The surface this nanobody covers is formed by two helices, a loop and the edge of a strand on acylphosphatase from Apilactobacillus. The helices carry a mix of charged and nonpolar side chains, and the loop contains two prolines.

Target sequence: MTNKNIEIIILGRVQGVGFRYSTKKVADRMNLNGFVQNLTDGSVLIHVNGEESIVDEFVSEIKDSPTPYGQVDNMKITNINEIHYKGFIIK

Starting nanobody: QWQLVESGGGLVQAGGSLRLSCTASGFAVSKYFQGWYRQTAGNEREWVAFILKVGVTMYADSVKGRFTISRDNAKNTVYLQMNSLKPEDTAVYYCATKDVSGSNTKMYWGQGTPVTVSS

Residues are numbered sequentially along each chain, not by an antibody scheme. All structures and outcomes here are computed, and no binding has been measured. Each trial makes substitutions in the parent sequence, meaning the best nanobody so far.

Problem: Give a verdict on Met58 to His in CDR2 together with Met107 to His in CDR3: tighter, looser or the same binding?

Solution: Tighter, by prediction. Met58 rests against the target's Tyr21 and Lys25. His58 keeps both contacts, and its polar ring adds a hydrogen bond to target Ser22. Met107 has no steady partner, whereas His107 hydrogen-bonds to the backbone of target Pro68. Elsewhere, binder Lys98 gains a bond to the backbone of target Asp64, and binder Phe50 loses touch with target Pro66. Neither substitution can take the credit alone, and both enter the parent sequence.

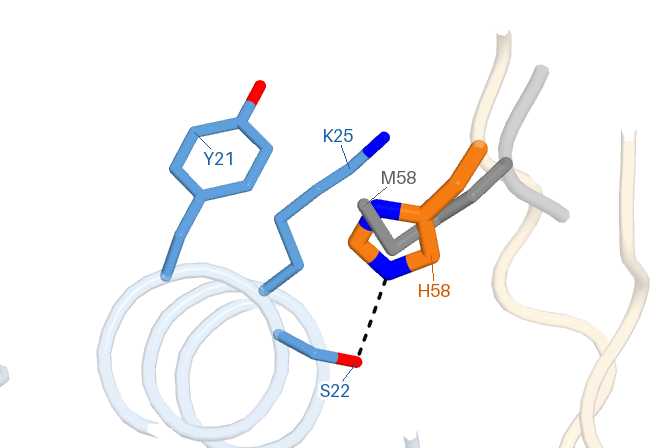
Met58 to His, with the old side chain in gray, the new one in orange, and target Tyr21, Ser22 and Lys25 in blue. Here and below, any dashes link polar atoms that lie close in one sampled model; some don't hold up in repeat predictions, and the text doesn't count them.

Problem: Relative to the parent sequence, does Ser101 to Thr in CDR3 make a tighter or a looser binder?

Solution: Neither; predicted affinity is about the same. Serine and threonine both lack a steady target contact here, so the extra methyl group probably has little to act on. Ser101 stays.

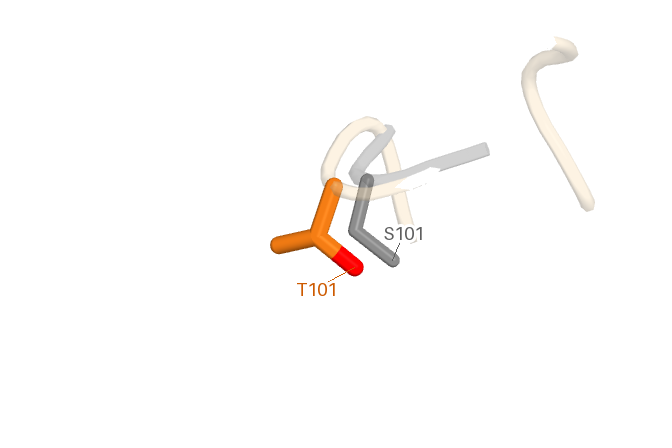
Ser101 to Thr, with no target residue near enough to draw.

Problem: With Lys98 to Asn in CDR3, would the nanobody lose grip on the target?

Solution: Yes, its predicted grip loosens greatly. Lys98 hydrogen-bonds to the backbone of target Asp64, Ser65 and Thr67, and the variant cannot be placed reliably on the target. Asparagine can donate hydrogen bonds too, but it is uncharged and probably too short to reach.

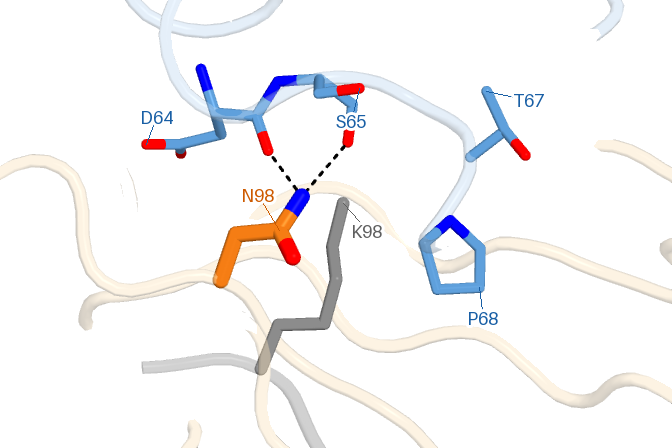
Lys98 to Asn beside target Asp64, Ser65, Thr67 and Pro68.

Problem: Would you keep or drop Lys98 to Leu?

Solution: Drop it; predicted binding suffers badly, and the modelled complex becomes uncertain. Leucine's side chain cannot donate any of lysine's hydrogen bonds to the target backbone, which suggests that nonpolar bulk is not enough here.

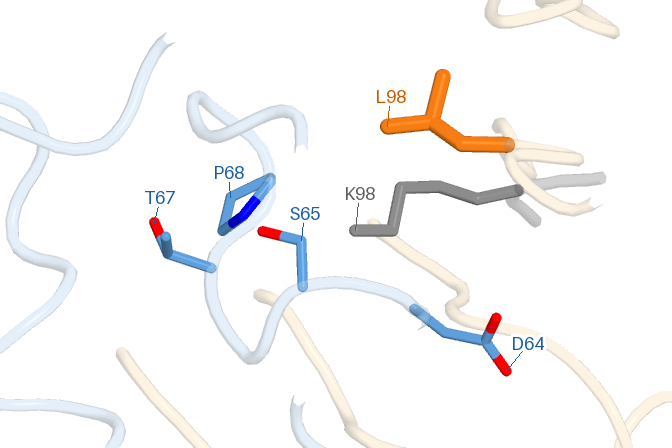
Lys98 to Leu beside target Asp64, Ser65, Thr67 and Pro68.

Problem: If Phe33 to Tyr and Gln34 to Met in CDR1 were the only differences from the parent sequence, would binding remain the same?

Solution: No, it is predicted to fall sharply. Phe33 lies against target Thr67 and Pro68, while Tyr33 touches only Pro68. Position 34 has no steady target contact before or after, and binder Phe50 regains target Pro66. These small shifts do not explain so large a loss, and either substitution could be responsible. Both are dropped.

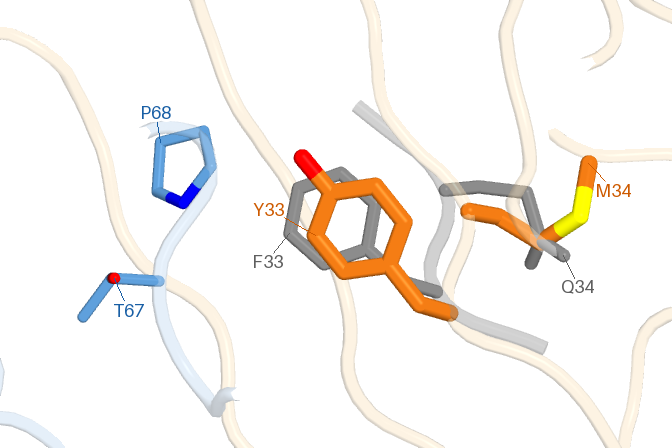
Phe33 to Tyr and Gln34 to Met, with target Thr67 and Pro68.

Problem: What does Leu52 to Ile in CDR2 do to affinity?

Solution: It lowers predicted affinity steeply. Leu52 fits against target Glu61 and Pro66, but the isoleucine variant has no dependable bound position. The two side chains match in size and are both nonpolar, so the likely problem is shape, since isoleucine branches closer to the backbone.

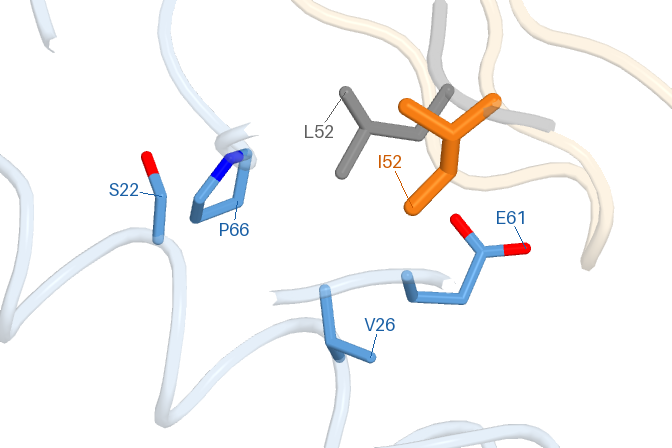
Leu52 to Ile among target Ser22, Val26, Glu61 and Pro66.

Problem: What is your verdict on Val54 to Ala in CDR2: tighter, looser or the same?

Solution: Far looser, as computed. Val54 presses its side chain against target Glu57 and Glu61, while its backbone hydrogen-bonds to target Arg29 and Glu61. With alanine, no convincing complex emerges. Removing two methyl groups may take away the packing that holds this backbone in place.

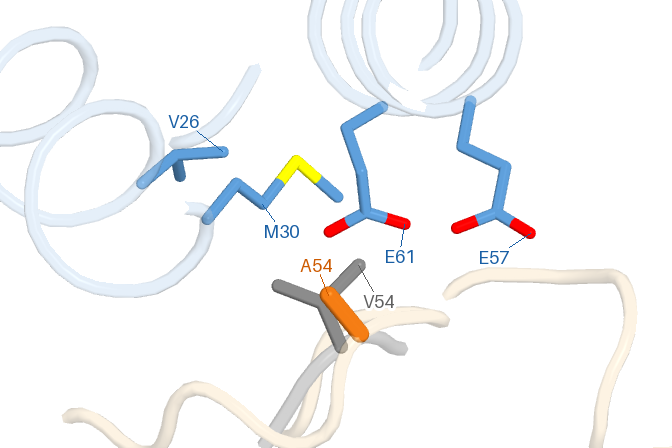
Val54 to Ala among target Val26, Met30, Glu57 and Glu61.

Problem: Compared with the parent sequence, is a variant with Lys53 to His and Val54 to Trp in CDR2 tighter or looser?

Solution: Much looser in the prediction, with its placement left in doubt. Lys53 forms a salt bridge with target Asp64 and hydrogen-bonds to target Ser60 and, through its own backbone, Glu61. Histidine is shorter and mostly neutral, and tryptophan may be too large for valine's place against the helix. This trial cannot separate the two effects.

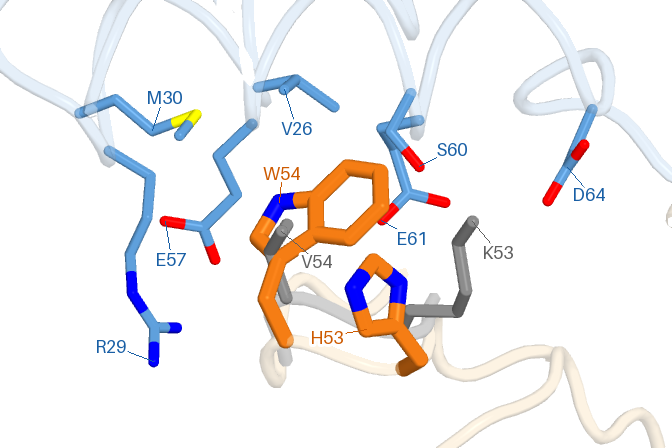
Lys53 to His and Val54 to Trp laid onto the parent's pose, near target Arg29, Glu57, Ser60, Glu61 and Asp64.

Problem: Would His58 to Asp in CDR2 cost the nanobody any grip?

Solution: Yes, its modelled grip loosens greatly. Asp58 forms a salt bridge with target Lys25, but gives up histidine's packing against target Tyr21, Ser22 and Lys25 and the hydrogen bond to Ser22. A charge pair apparently cannot repay the loss of a well-fitted ring, so His58 stays.

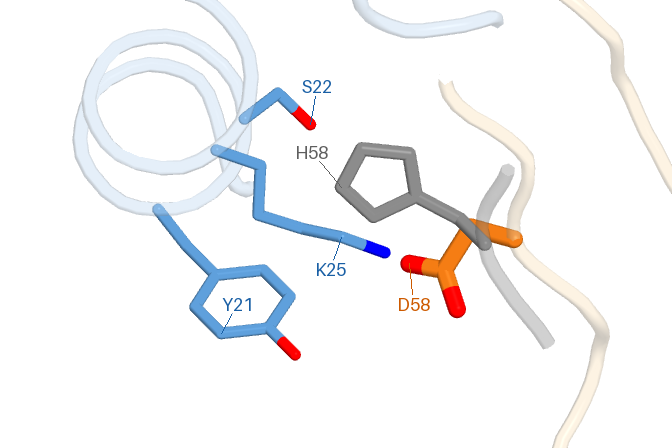
His58 to Asp beside target Tyr21, Ser22 and Lys25.

Problem: Should Phe50 to Val in CDR2 be kept or dropped?

Solution: Dropped; computed binding is far weaker. Phe50 lies against target Thr67 and Pro68, and the variant finds no reliable pose. Aromatic rings pack well against proline, and valine is probably too small to cover this part of the loop.

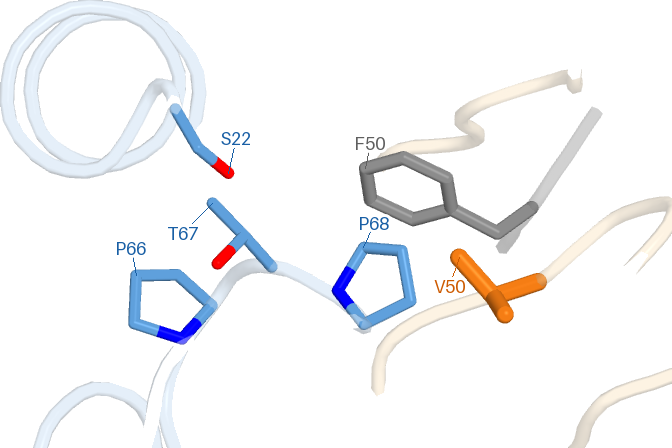
Phe50 to Val near target Ser22, Pro66, Thr67 and Pro68.

Problem: If Lys98 to Arg in CDR3 were the only change, would binding remain the same?

Solution: No, it is predicted to increase. Arg98 keeps the hydrogen bonds to the backbone of target Asp64, Ser65 and Thr67, and adds one to that of Pro68. Its broad, positive guanidinium group can serve several carbonyls at once. Together with the asparagine and leucine trials, this suggests a need for a long, positively charged donor. Arg98 joins the parent sequence.

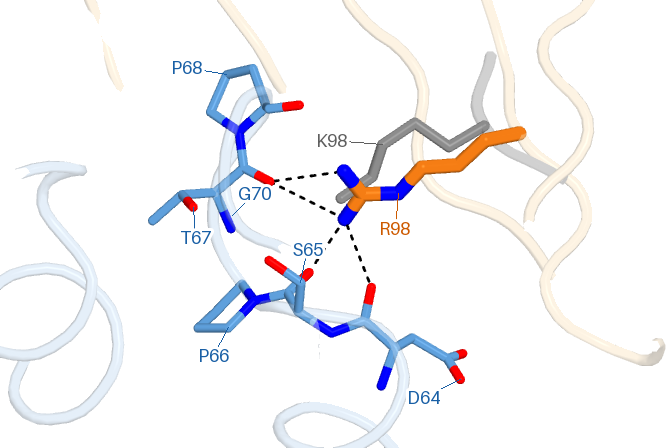
Lys98 to Arg beside target Asp64, Ser65, Pro66, Thr67, Pro68 and Gly70.

Problem: What do Phe50 to Gly and Lys53 to Arg, both in CDR2, do to affinity?

Solution: They lower predicted affinity severely, leaving no trustworthy complex. Glycine removes the ring that covers target Thr67 and Pro68. Arginine keeps lysine's charge but may fit differently against target Ser60, Glu61 and Asp64. The earlier valine trial makes the lost ring a plausible cause, though neither substitution is tested alone.

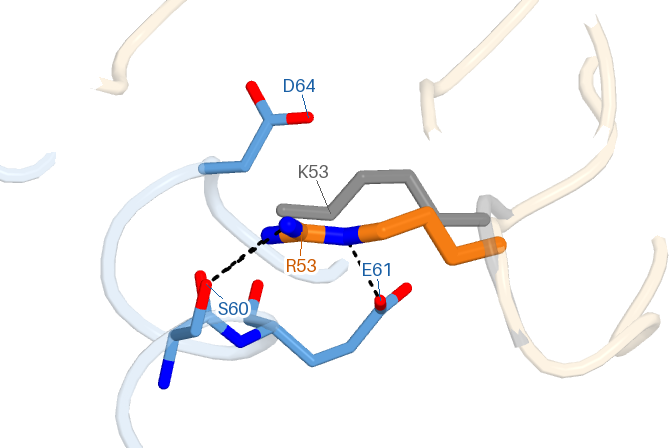
Lys53 to Arg beside target Ser60, Glu61 and Asp64.

Problem: Give a verdict on Val54 to Glu in CDR2: tighter, looser or the same?

Solution: Far looser, by prediction, and the bound arrangement is uncertain. Valine sits against target Glu57 and Glu61, so glutamate would bring a longer, negative side chain beside two others. Repulsion and poor fit probably both contribute.

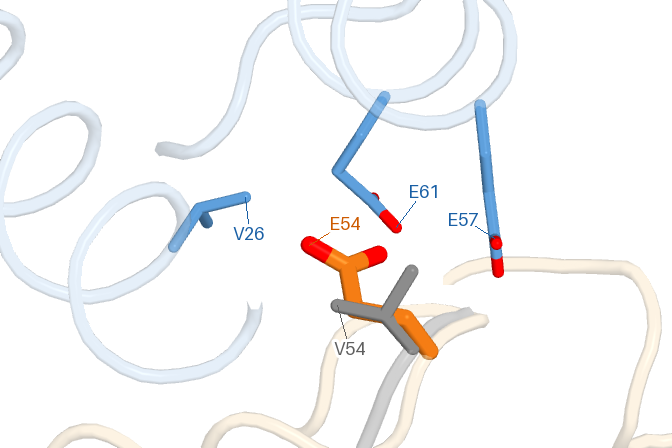
Val54 to Glu laid onto the parent's pose, near target Val26, Glu57 and Glu61.

Problem: Relative to the parent sequence, does Val56 to Asp in CDR2 bind more tightly or more loosely?

Solution: Much more loosely, as modelled. Val56 nestles against target Lys25, Val26 and Arg29, while the variant cannot be placed with confidence. Two positive neighbors might seem to invite aspartate, but valine probably uses their hydrocarbon stems, which form a nonpolar patch with target Val26.

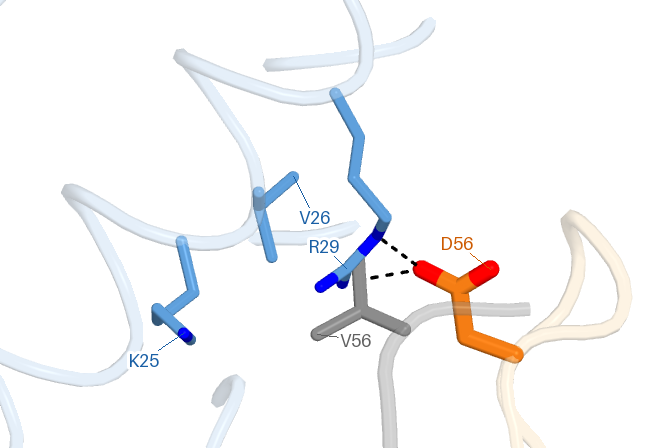
Val56 to Asp beside target Lys25, Val26 and Arg29.

Problem: With Asp99 to Arg in CDR3, would the nanobody lose grip?

Solution: No, its predicted grip tightens. Neither residue touches the target steadily, so the effect appears indirect. Binder Arg98 now also rests against target Ser65, and the backbone of binder Ser103 gains a hydrogen bond to target Gln71. Reversing the charge may settle CDR3 differently, though the contacts do not show how. Arg99 joins the parent sequence.

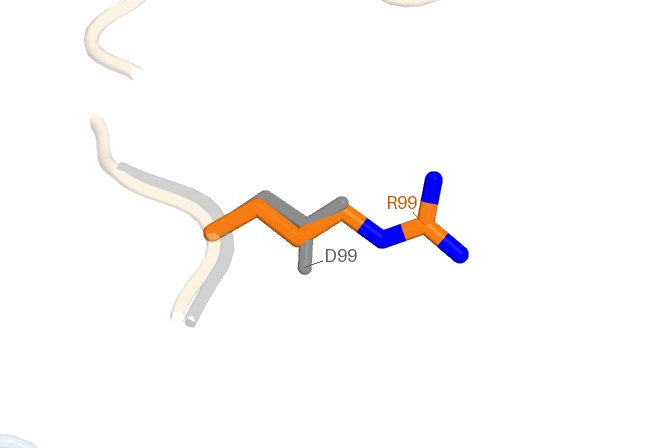
Asp99 to Arg, with no target residue near enough to draw.

Problem: Would you keep or drop Leu52 to Asp combined with Val54 to Ala in CDR2?

Solution: Drop it; expected binding suffers heavily, and no clear pose remains. In the parent, Leu52 touches target Glu61 and Pro66, and Val54 packs against target Val26, Glu57 and Glu61. Aspartate would put a negative charge beside Glu61, but the alanine alone is already very costly in an earlier trial, so aspartate's share is unknown.

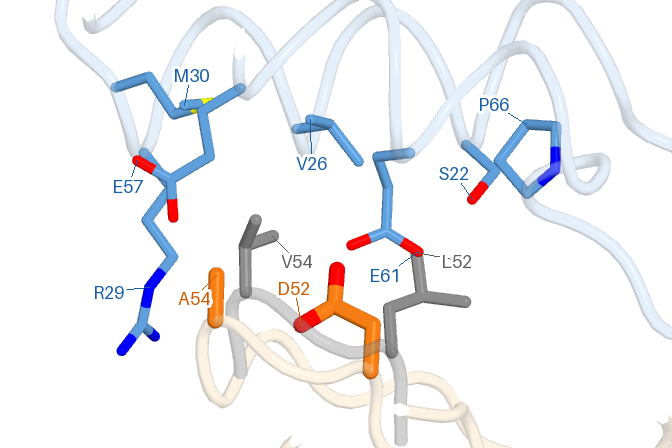
Leu52 to Asp and Val54 to Ala laid onto the parent's pose, near target Val26, Glu57, Glu61 and Pro66.

Problem: If Lys53 to Tyr in CDR2 were the only difference from the parent sequence, would binding remain the same?

Solution: No, it is predicted to decrease greatly. Lys53 hydrogen-bonds to target Ser60, lies along Glu61 and pairs with Asp64, whereas the variant has no reliable placement. A bulky, neutral ring cannot form that salt bridge and probably suits this acidic helix poorly. Lys53 stays.

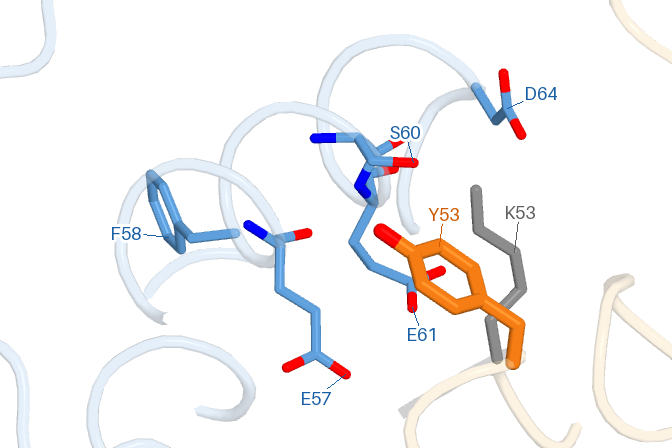
Lys53 to Tyr laid onto the parent's pose, near target Glu57, Ser60, Glu61 and Asp64.

The best design overall carries Met58 to His, Lys98 to Arg, Asp99 to Arg and Met107 to His. It is predicted to bind far better than the starting nanobody, and its interface is modelled with confidence.

Final sequence: QWQLVESGGGLVQAGGSLRLSCTASGFAVSKYFQGWYRQTAGNEREWVAFILKVGVTHYADSVKGRFTISRDNAKNTVYLQMNSLKPEDTAVYYCATRRVSGSNTKHYWGQGTPVTVSS

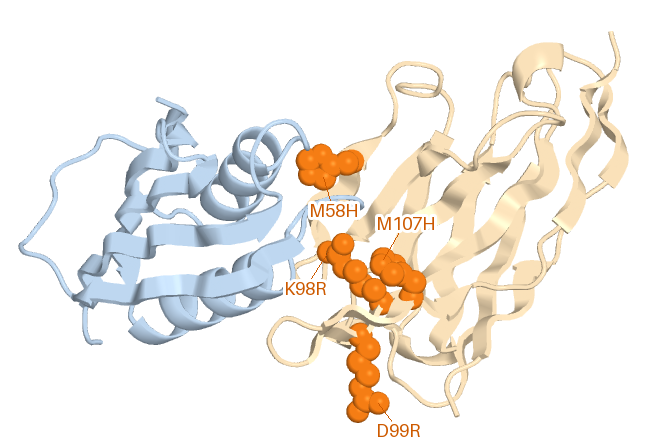
The final complex, with the target in pale blue, the binder in pale orange and the side chains that differ from the start as orange spheres.

On this target, the predictions favor a close-fitting CDR2 against the two helices. Binder position 52 prefers leucine's shape, positions 54 and 56 suit compact, nonpolar valines, and position 53 suits a lysine that reaches target Ser60 and Asp64. At binder position 58, histidine offers both packing and a hydrogen bond to target Ser22.

Along the target's loop, the predictions favor aromatic rings around Pro68, supplied by binder Phe33, Trp47 and Phe50. They also favor a long, positive donor to the loop backbone at binder position 98, with arginine ahead of lysine. Arginine is preferred to aspartate at binder position 99, although neither Arg99 nor His107 has a steady target contact in the final model.

The substitutions to avoid, by these predictions, are those that shrink binder Phe50 or Val54, alter the branching of Leu52, remove the positive charge at 53 or 98, or put an acidic side chain at 54, 56 or 58, even where a positive target residue lies close by.